# Mutations in a minibinder designed against dihydrofolate reductase

An arginine on a helix of dihydrofolate reductase from Micrococcaceae marks the site considered here. Around it lie small alanines, a hydrophobic patch and loops bearing further arginines. The binder is a 67-residue protein with three helices. Nothing here is measured: the structures are predicted, and every effect on binding is a computed judgement of the modelled interface.

Target sequence: MSIKLVVAHDNERGIGRAGQLPWRLPGEMAKLSAATRRTADPSKRNALVMGRLTYESFPASRRPLAGRLNVVVTSRPIPDAEVQTAATLEAAVAEAVGAADVEDVFIFGGARIYKEALDDLIPDELLVSVVDGVFQCDTFLSHLPASYILEKSTEETYEGTRVVHERYRLRR

Starting binder sequence: MSEKWKELKKEVEKYLKFVEEELKVAGYAAEVYRKEIKEAREILEMIERGDYEGAEKKYSLLMAYNI

Computed backbone of the complex, before any changes:
Amino acid sequence: MSIKLVVAHDNERGIGRAGQLPWRLPGEMAKLSAATRRTADPSKRNALVMGRLTYESFPASRRPLAGRLNVVVTSRPIPDAEVQTAATLEAAVAEAVGAADVEDVFIFGGARIYKEALDDLIPDELLVSVVDGVFQCDTFLSHLPASYILEKSTEETYEGTRVVHERYRLRR
Amino acid sequence: MSEKWKELKKEVEKYLKFVEEELKVAGYAAEVYRKEIKEAREILEMIERGDYEGAEKKYSLLMAYNI
Repeated sequence: MSIKLVVAHDNERGIGRAGQLPWRLPGEMAKLSAATRRTADPSKRNALVMGRLTYESFPASRRPLAGRLNVVVTSRPIPDAEVQTAATLEAAVAEAVGAADVEDVFIFGGARIYKEALDDLIPDELLVSVVDGVFQCDTFLSHLPASYILEKSTEETYEGTRVVHERYRLRR
Repeated sequence: MSEKWKELKKEVEKYLKFVEEELKVAGYAAEVYRKEIKEAREILEMIERGDYEGAEKKYSLLMAYNI
């Protein structure tokens, strides 16, 4: 069981604009989807923990996000079947960790949830994709705490856009 | 077939190949990948029969929502 934070940001640490991703990179999106679905135990799935606005930014026809347990941080009901809710990030993570069929927990955004996770929860790993460019974002990722060490970095190009995939691990 | 539609076909084929490889190592997610493979093949069939605008629309929806 590992708690991971997954995020993509631009060269100025921007993660969103008007509640949406400011870039469209289908190849990168497919890899993000696969990375959050992949488990070592084939009988288990991963969980996604996200804020209500992030969850609602996806079209209703595609919610909950397939192949993963969706846990939404909110005090209001979510009418979608098979979605778990919790009033706080801590409670949402506890719900995900407590599920018998969950292997890993991914913190999936948005900005407030990321900030709370980095400040209080302290994920085991950070999976950060840096999209080359400045996309006039209005929402940003906090700087990573010094307790995280860059462990691995790879570079790929998707439709002419360079993306650096970084894995950080918590210092021992 | 215009250059735009040749590029769409290449993108769908690249996606299909990626998801087929993920299915080989999928456990719990295998059914999700089988559905995605089926959708990608349907898009390629649309391209083969000349329904390029329909294929583009379906692929855009697939890519926008397949997170």

At the start, the binder's first helix lays F18 on target A30 and A34, and pairs E22 with target R38. Binder Y28, in the following loop, meets target P42, K44 and R45. The helical arginine, target R37, touches binder A29 and Y33 and forms a salt bridge with binder E36. The binder's terminal I67 rests on the hydrophobic patch of target M29, L32, F58, L65 and F108. All mutations are in the binder, and each variant is built on and compared with the baseline, the best design up to that point.

(1) A29→N/A64→S is predicted to strengthen binding. The loop alanine at 29 only rests against target R37, whereas asparagine also reaches target G67 and hydrogen-bonds to its backbone. A short amide is well suited to pairing with exposed main chain. In the third helix, S64 meets target P59, where alanine has no lasting contact, and binder Y28 gains a contact with target S43. The hydrogen bond is a plausible source of the gain, although the mutations are not separated. Both enter the baseline.

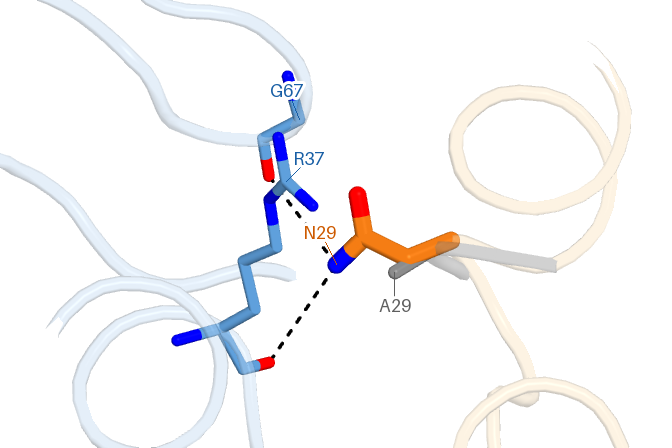
Close-up of A29→N beside target R37 and G67, with the old side chain in gray, the new one in orange and target residues in blue. Throughout, dashed lines are the polar contacts of just the one model drawn; the discussion ignores those that don't recur across predictions.

(2) With E11→M/L62→I, predicted binding is stronger. E11, in the first helix, lies against target E159, placing like charges together. Methionine removes that pairing and only grazes target P26. Leucine and isoleucine at 62 both just brush target R62, so relief of repulsion is the likelier explanation. Both mutations are kept.

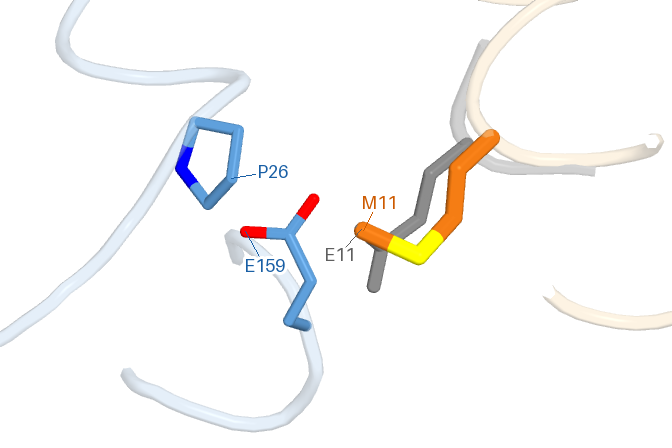
Close-up of E11→M with target P26 and E159.

(3) N29→V/N66→Y is predicted to weaken binding greatly. No reliable bound arrangement emerges, so the new contacts are unknown. Valine cannot make the side-chain hydrogen bond from N29 to target G67, and tyrosine adds bulk near the binder's end, where N66 lightly touches target S33, R37 and R62. Either could be responsible, and the baseline stands.

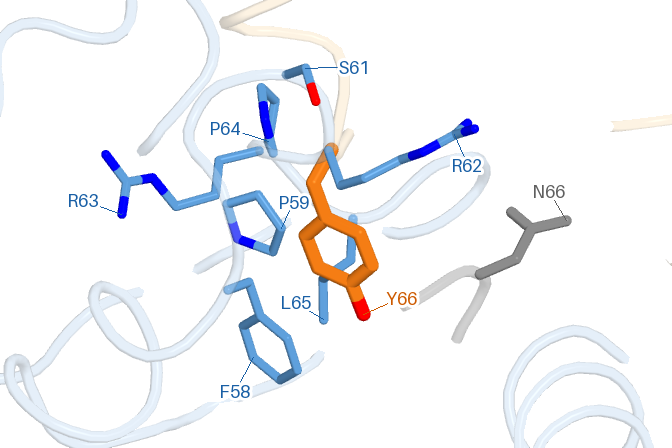
N66→Y, with the variant laid onto the baseline's pose, near target F58, P59, S61, R62, R63, P64 and L65.

(4) K58→E/S60→M/I62→L, all in the third helix, leaves predicted binding about the same. Position 58 has no persistent target contact with either charge. Methionine at 60 lies against target R24, which serine only skims, and position 62 remains marginal to target R62. The added contact brings no evident net benefit, and the variant is not adopted.

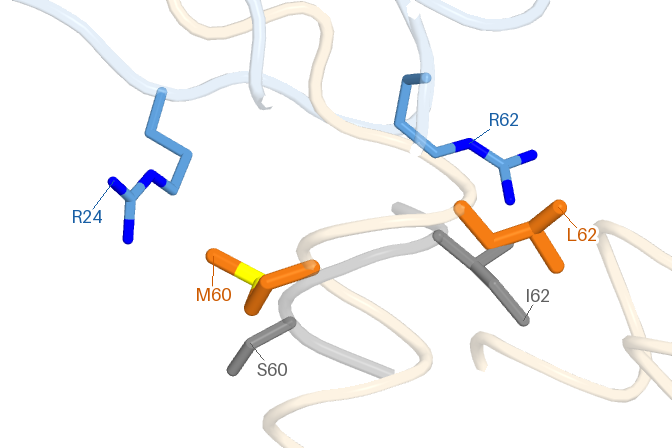
Close-up of S60→M and I62→L with target R24 and R62.

(5) Y28→E/E36→Y/E39→A is expected to hurt badly, and the complex cannot be modelled with confidence. In the baseline, Y28 spreads over target S43, K44 and R45 while its backbone bonds to that of target P42. E36 and E39, in the second helix, form salt bridges with target R37 and R62, respectively. Removing the ring and both acids probably costs too much of the interface, though their shares are unknown. The variant is discarded.

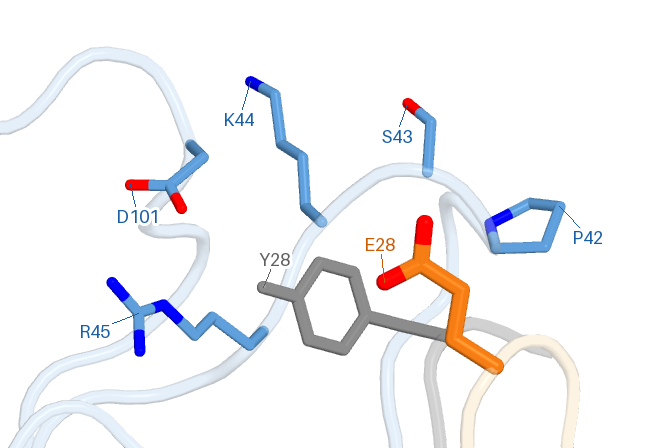
Close-up of Y28→E with target P42, S43, K44, R45 and D101.

(6) K14→E/M63→V is predicted to be harmless, with no clear gain. Position 14, in the first helix, stays clear of the target before and after. Valine at 63 sits against target P26 more fully than methionine does, a reasonable nonpolar match for a proline ring. The baseline is retained.

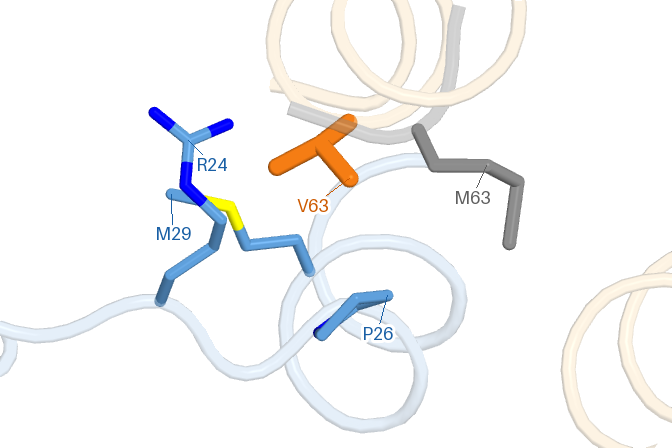
Close-up of M63→V with target R24, P26 and M29.

(7) For K38→A/S60→M, predicted binding is essentially unchanged. Neither lysine nor alanine at 38, in the second helix, engages the target. Here M60 makes no lasting contact either, so its contact with target R24 in variant 4 appears easily lost. Neither mutation is carried forward.

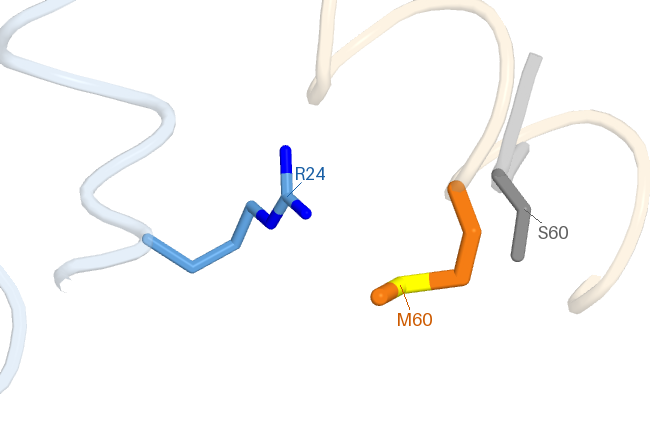
Close-up of S60→M with target R24.

(8) G27→L/E36→G/L61→Y is predicted to be very harmful. The complex has no dependable model. Larger side chains replace G27, at the edge of target P42, and L61, at the edge of target R62. Glycine at 36 removes the salt bridge to target R37 and may also loosen the helix. The loss of E36 is shared with variant 5, but crowding could contribute. The baseline stays.

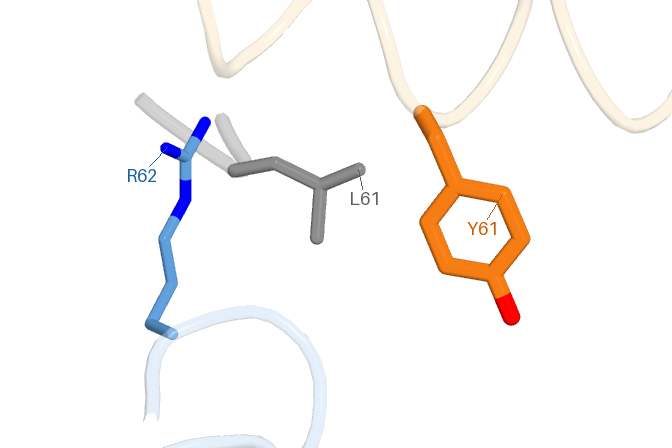
L61→Y, with the variant laid onto the baseline's pose, beside target R62.

(9) Predicted binding is much weaker with N29→E/I62→L, for which the binder finds no convincing placement. Leucine at 62 is tolerated in variant 4, which points to position 29. An acid might seem suited to nearby target R37, but glutamate is longer than asparagine and cannot donate a hydrogen bond to a backbone carbonyl, as N29 may do at target G67. The variant is set aside.

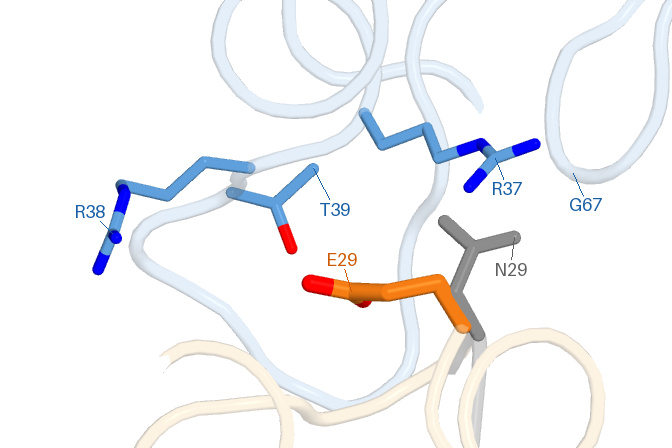
Close-up of N29→E with target R37, R38, T39 and G67.

(10) N29→Q/S60→E is also expected to hurt severely, again without a trustworthy bound structure. Glutamine keeps the amide but extends it by a methylene group, which may spoil the fit at target R37 and G67. The new acid at 60, where serine skims target R24, cannot be excluded as a cause. Neither is kept.

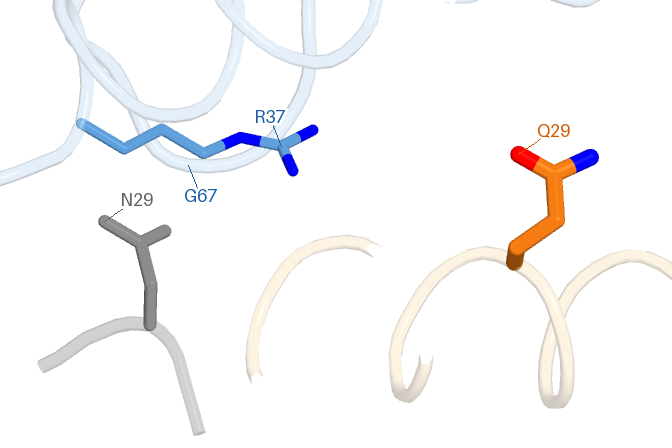
N29→Q, with the variant laid onto the baseline's pose, beside target R37 and G67.

(11) F18→Y/E39→N is predicted to weaken binding sharply. Tyrosine covers target A30, K31 and A34 just as phenylalanine does, but the neutral N39 loses the salt bridge to target R62. Elsewhere, binder E36 loses its bridge to target R37 and binder Y28 leaves target S43, while binder N29 gains a hydrogen bond to target R37. The lost charge pairs are the most apparent cause, although an effect of the added hydroxyl remains possible. The baseline is unchanged.

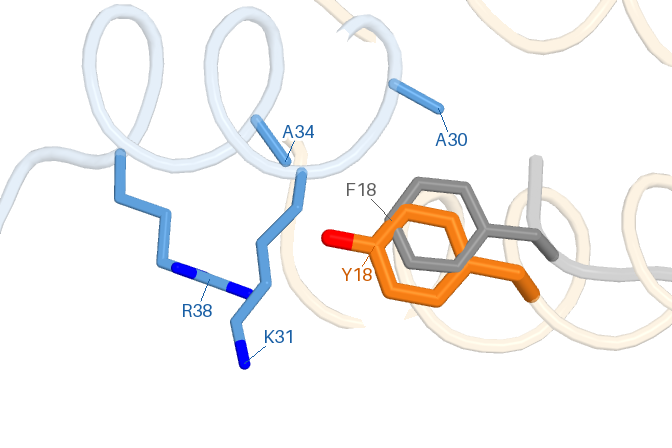
Close-up of F18→Y with target A30, K31, A34 and R38.

(12) I62→L/M63→V/S64→A is expected to help. Position 62 still only brushes target R62, while V63 settles on target P26. Position 64 shifts from light contact with target R24 and M29 to light contact with target F58, P59 and R62. Alanine favors a helix more than serine does and may help seat this segment. The mutations at 62 and 63 appear earlier in neutral variants, so the gain may come from A64 or from the combination. All three join the baseline.

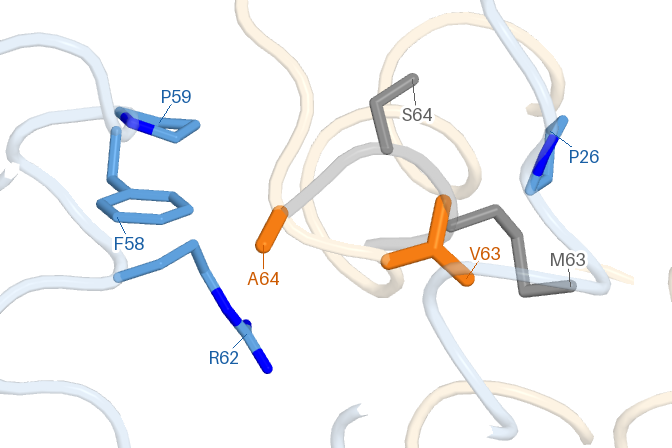
S64→A and M63→V, with the old binder laid onto the new pose, near target P26, F58, P59 and R62.

(13) F18→D/N29→S is predicted to be highly harmful, and its binding mode is unresolved. Aspartate puts a small charged group where a ring covers target A30, K31 and A34, a largely nonpolar surface. Serine may be too short to reproduce the bond from N29 to target G67. Both are plausible costs, and the variant is dropped.

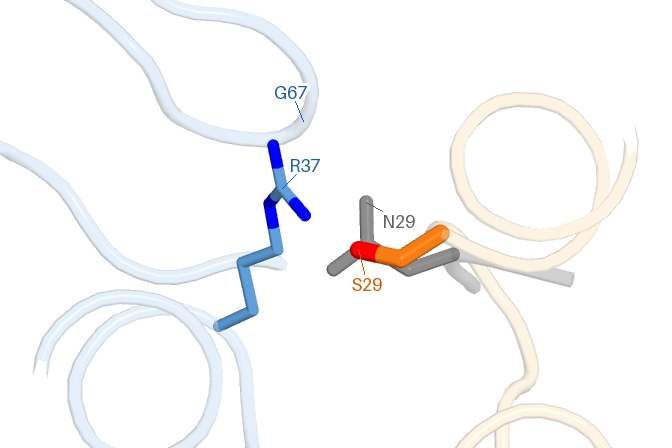
Close-up of N29→S with target R37 and G67.

(14) With E36→D/S60→G, predicted binding is far weaker. Aspartate keeps the charge but loses the salt bridge to target R37, suggesting that reach matters. Glycine gives up the hydrogen bond that S60 makes to target R24 in this baseline, and may destabilize the third helix. That helix also loses the contacts of binder Y59 with target P26 and binder L61 with target P59. A new hydrogen bond from binder N29 to target R37 does not compensate, and the baseline holds.

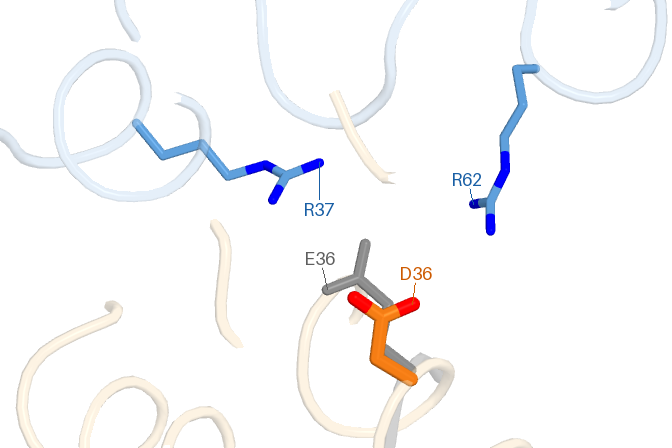
Close-up of E36→D with target R37 and R62.

(15) E22→Y/E39→L is expected to hurt greatly. No credible pose is obtained. E22 rests on target A34 and pairs with target R38, while E39 pairs with target R62. Uncharged replacements can form neither salt bridge, which probably accounts for the result. They are not adopted.

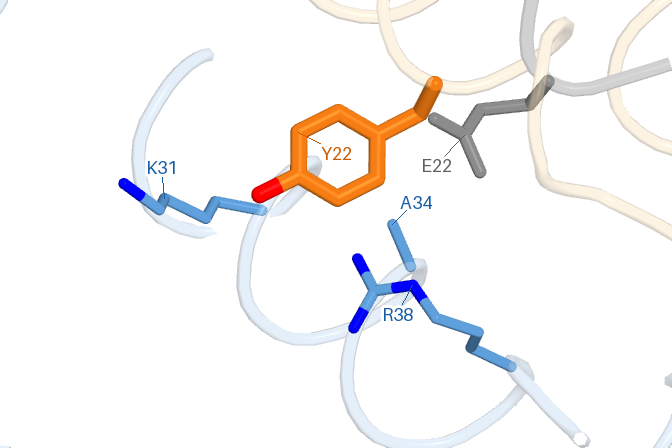
Close-up of E22→Y with target K31, A34 and R38.

(16) E22→R/E36→K is predicted to weaken binding drastically, leaving the binder's position uncertain. The mutations put positive charges where acids face target R38 and R37, presumably turning attraction into repulsion. The baseline is kept.

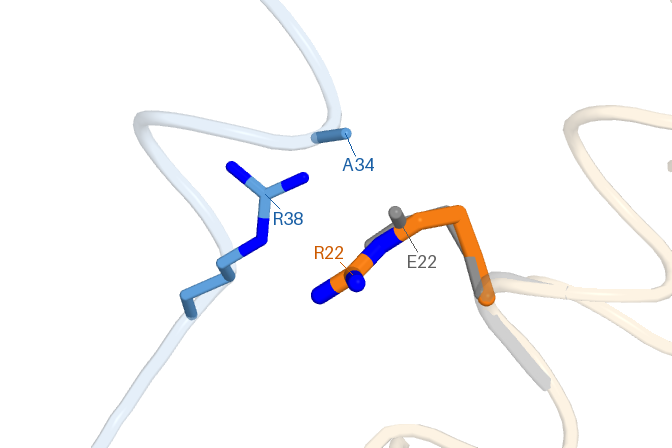
E22→R, with the variant laid onto the baseline's pose, beside target A34 and R38.

(17) S60→M/I67→P is predicted to strengthen binding. Although I67 occupies the hydrophobic patch in the starting design, it has no stable target contact in the current baseline. Proline lies against target M29, F58, L65 and F108, with a backbone hydrogen bond to target R68. Its rigid, nonpolar ring may hold the chain end in place. M60 gives up the serine's hydrogen bond and only grazes target R24, but binder A64 gains a backbone hydrogen bond to that arginine and a contact with target P26. Since S60→M appears in two neutral variants, proline is the likelier contributor, though it is not tested alone. Both mutations are kept.

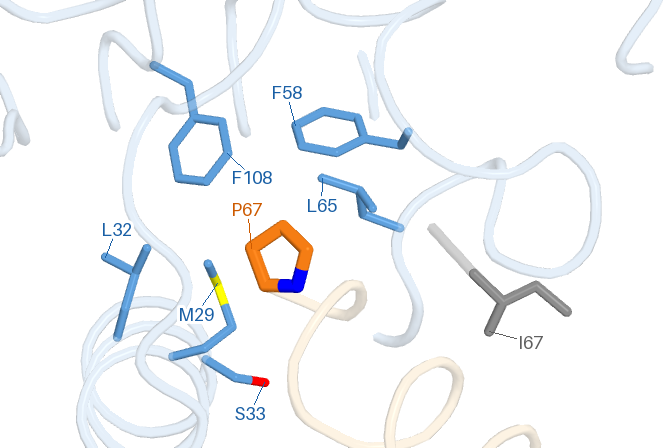
I67→P, with the old binder laid onto the new pose, among target M29, L32, S33, F58, L65 and F108.

Variant 17 is the best design overall. Its interface is modelled with confidence, and its predicted binding is far stronger than that of the starting design. It carries E11→M/A29→N/S60→M/M63→V/I67→P, with positions 62 and 64 back at their original residues.

Final binder sequence: MSEKWKELKKMVEKYLKFVEEELKVAGYNAEVYRKEIKEAREILEMIERGDYEGAEKKYMLLVAYNP

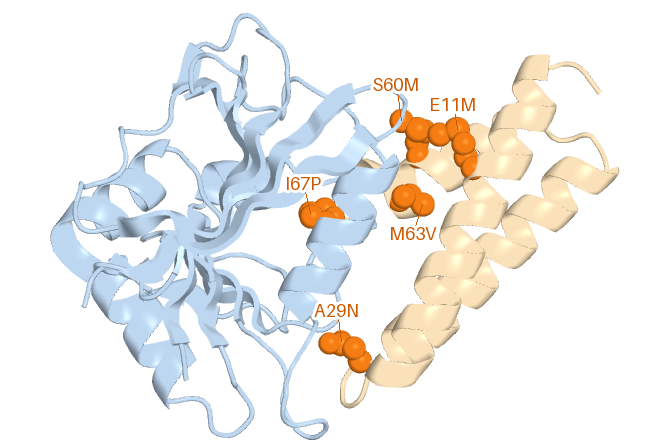
The whole final complex, with the target in pale blue, the binder in pale orange and side chains that differ from the start as orange spheres.

The predictions favor a binder that meets this target's arginines with glutamates: binder E22 for target R38, E36 for R37 and E39 for R62. They also favor asparagine at binder position 29, where it bonds to the backbone of target R37 and G67 in the final model. Every variant that replaces one of these residues has much weaker predicted binding, even when the replacement is as similar as aspartate at 36 or glutamine at 29, although each also carries another mutation.

Around this polar core, the models favor aromatic rings at binder 18, over target A30, K31 and A34, and at binder 28, along the target loop from P42 to R45. Compact nonpolar residues suit binder 63 and 64 beside target P26, and proline at binder 67 suits the hydrophobic patch. Binder positions 14, 38 and 58 make no steady target contact and appear tolerant. The predictions argue against an acid at binder 11 near target E159, positive charges facing target R37 and R38, and any loss of charge or reach at the salt-bridging glutamates.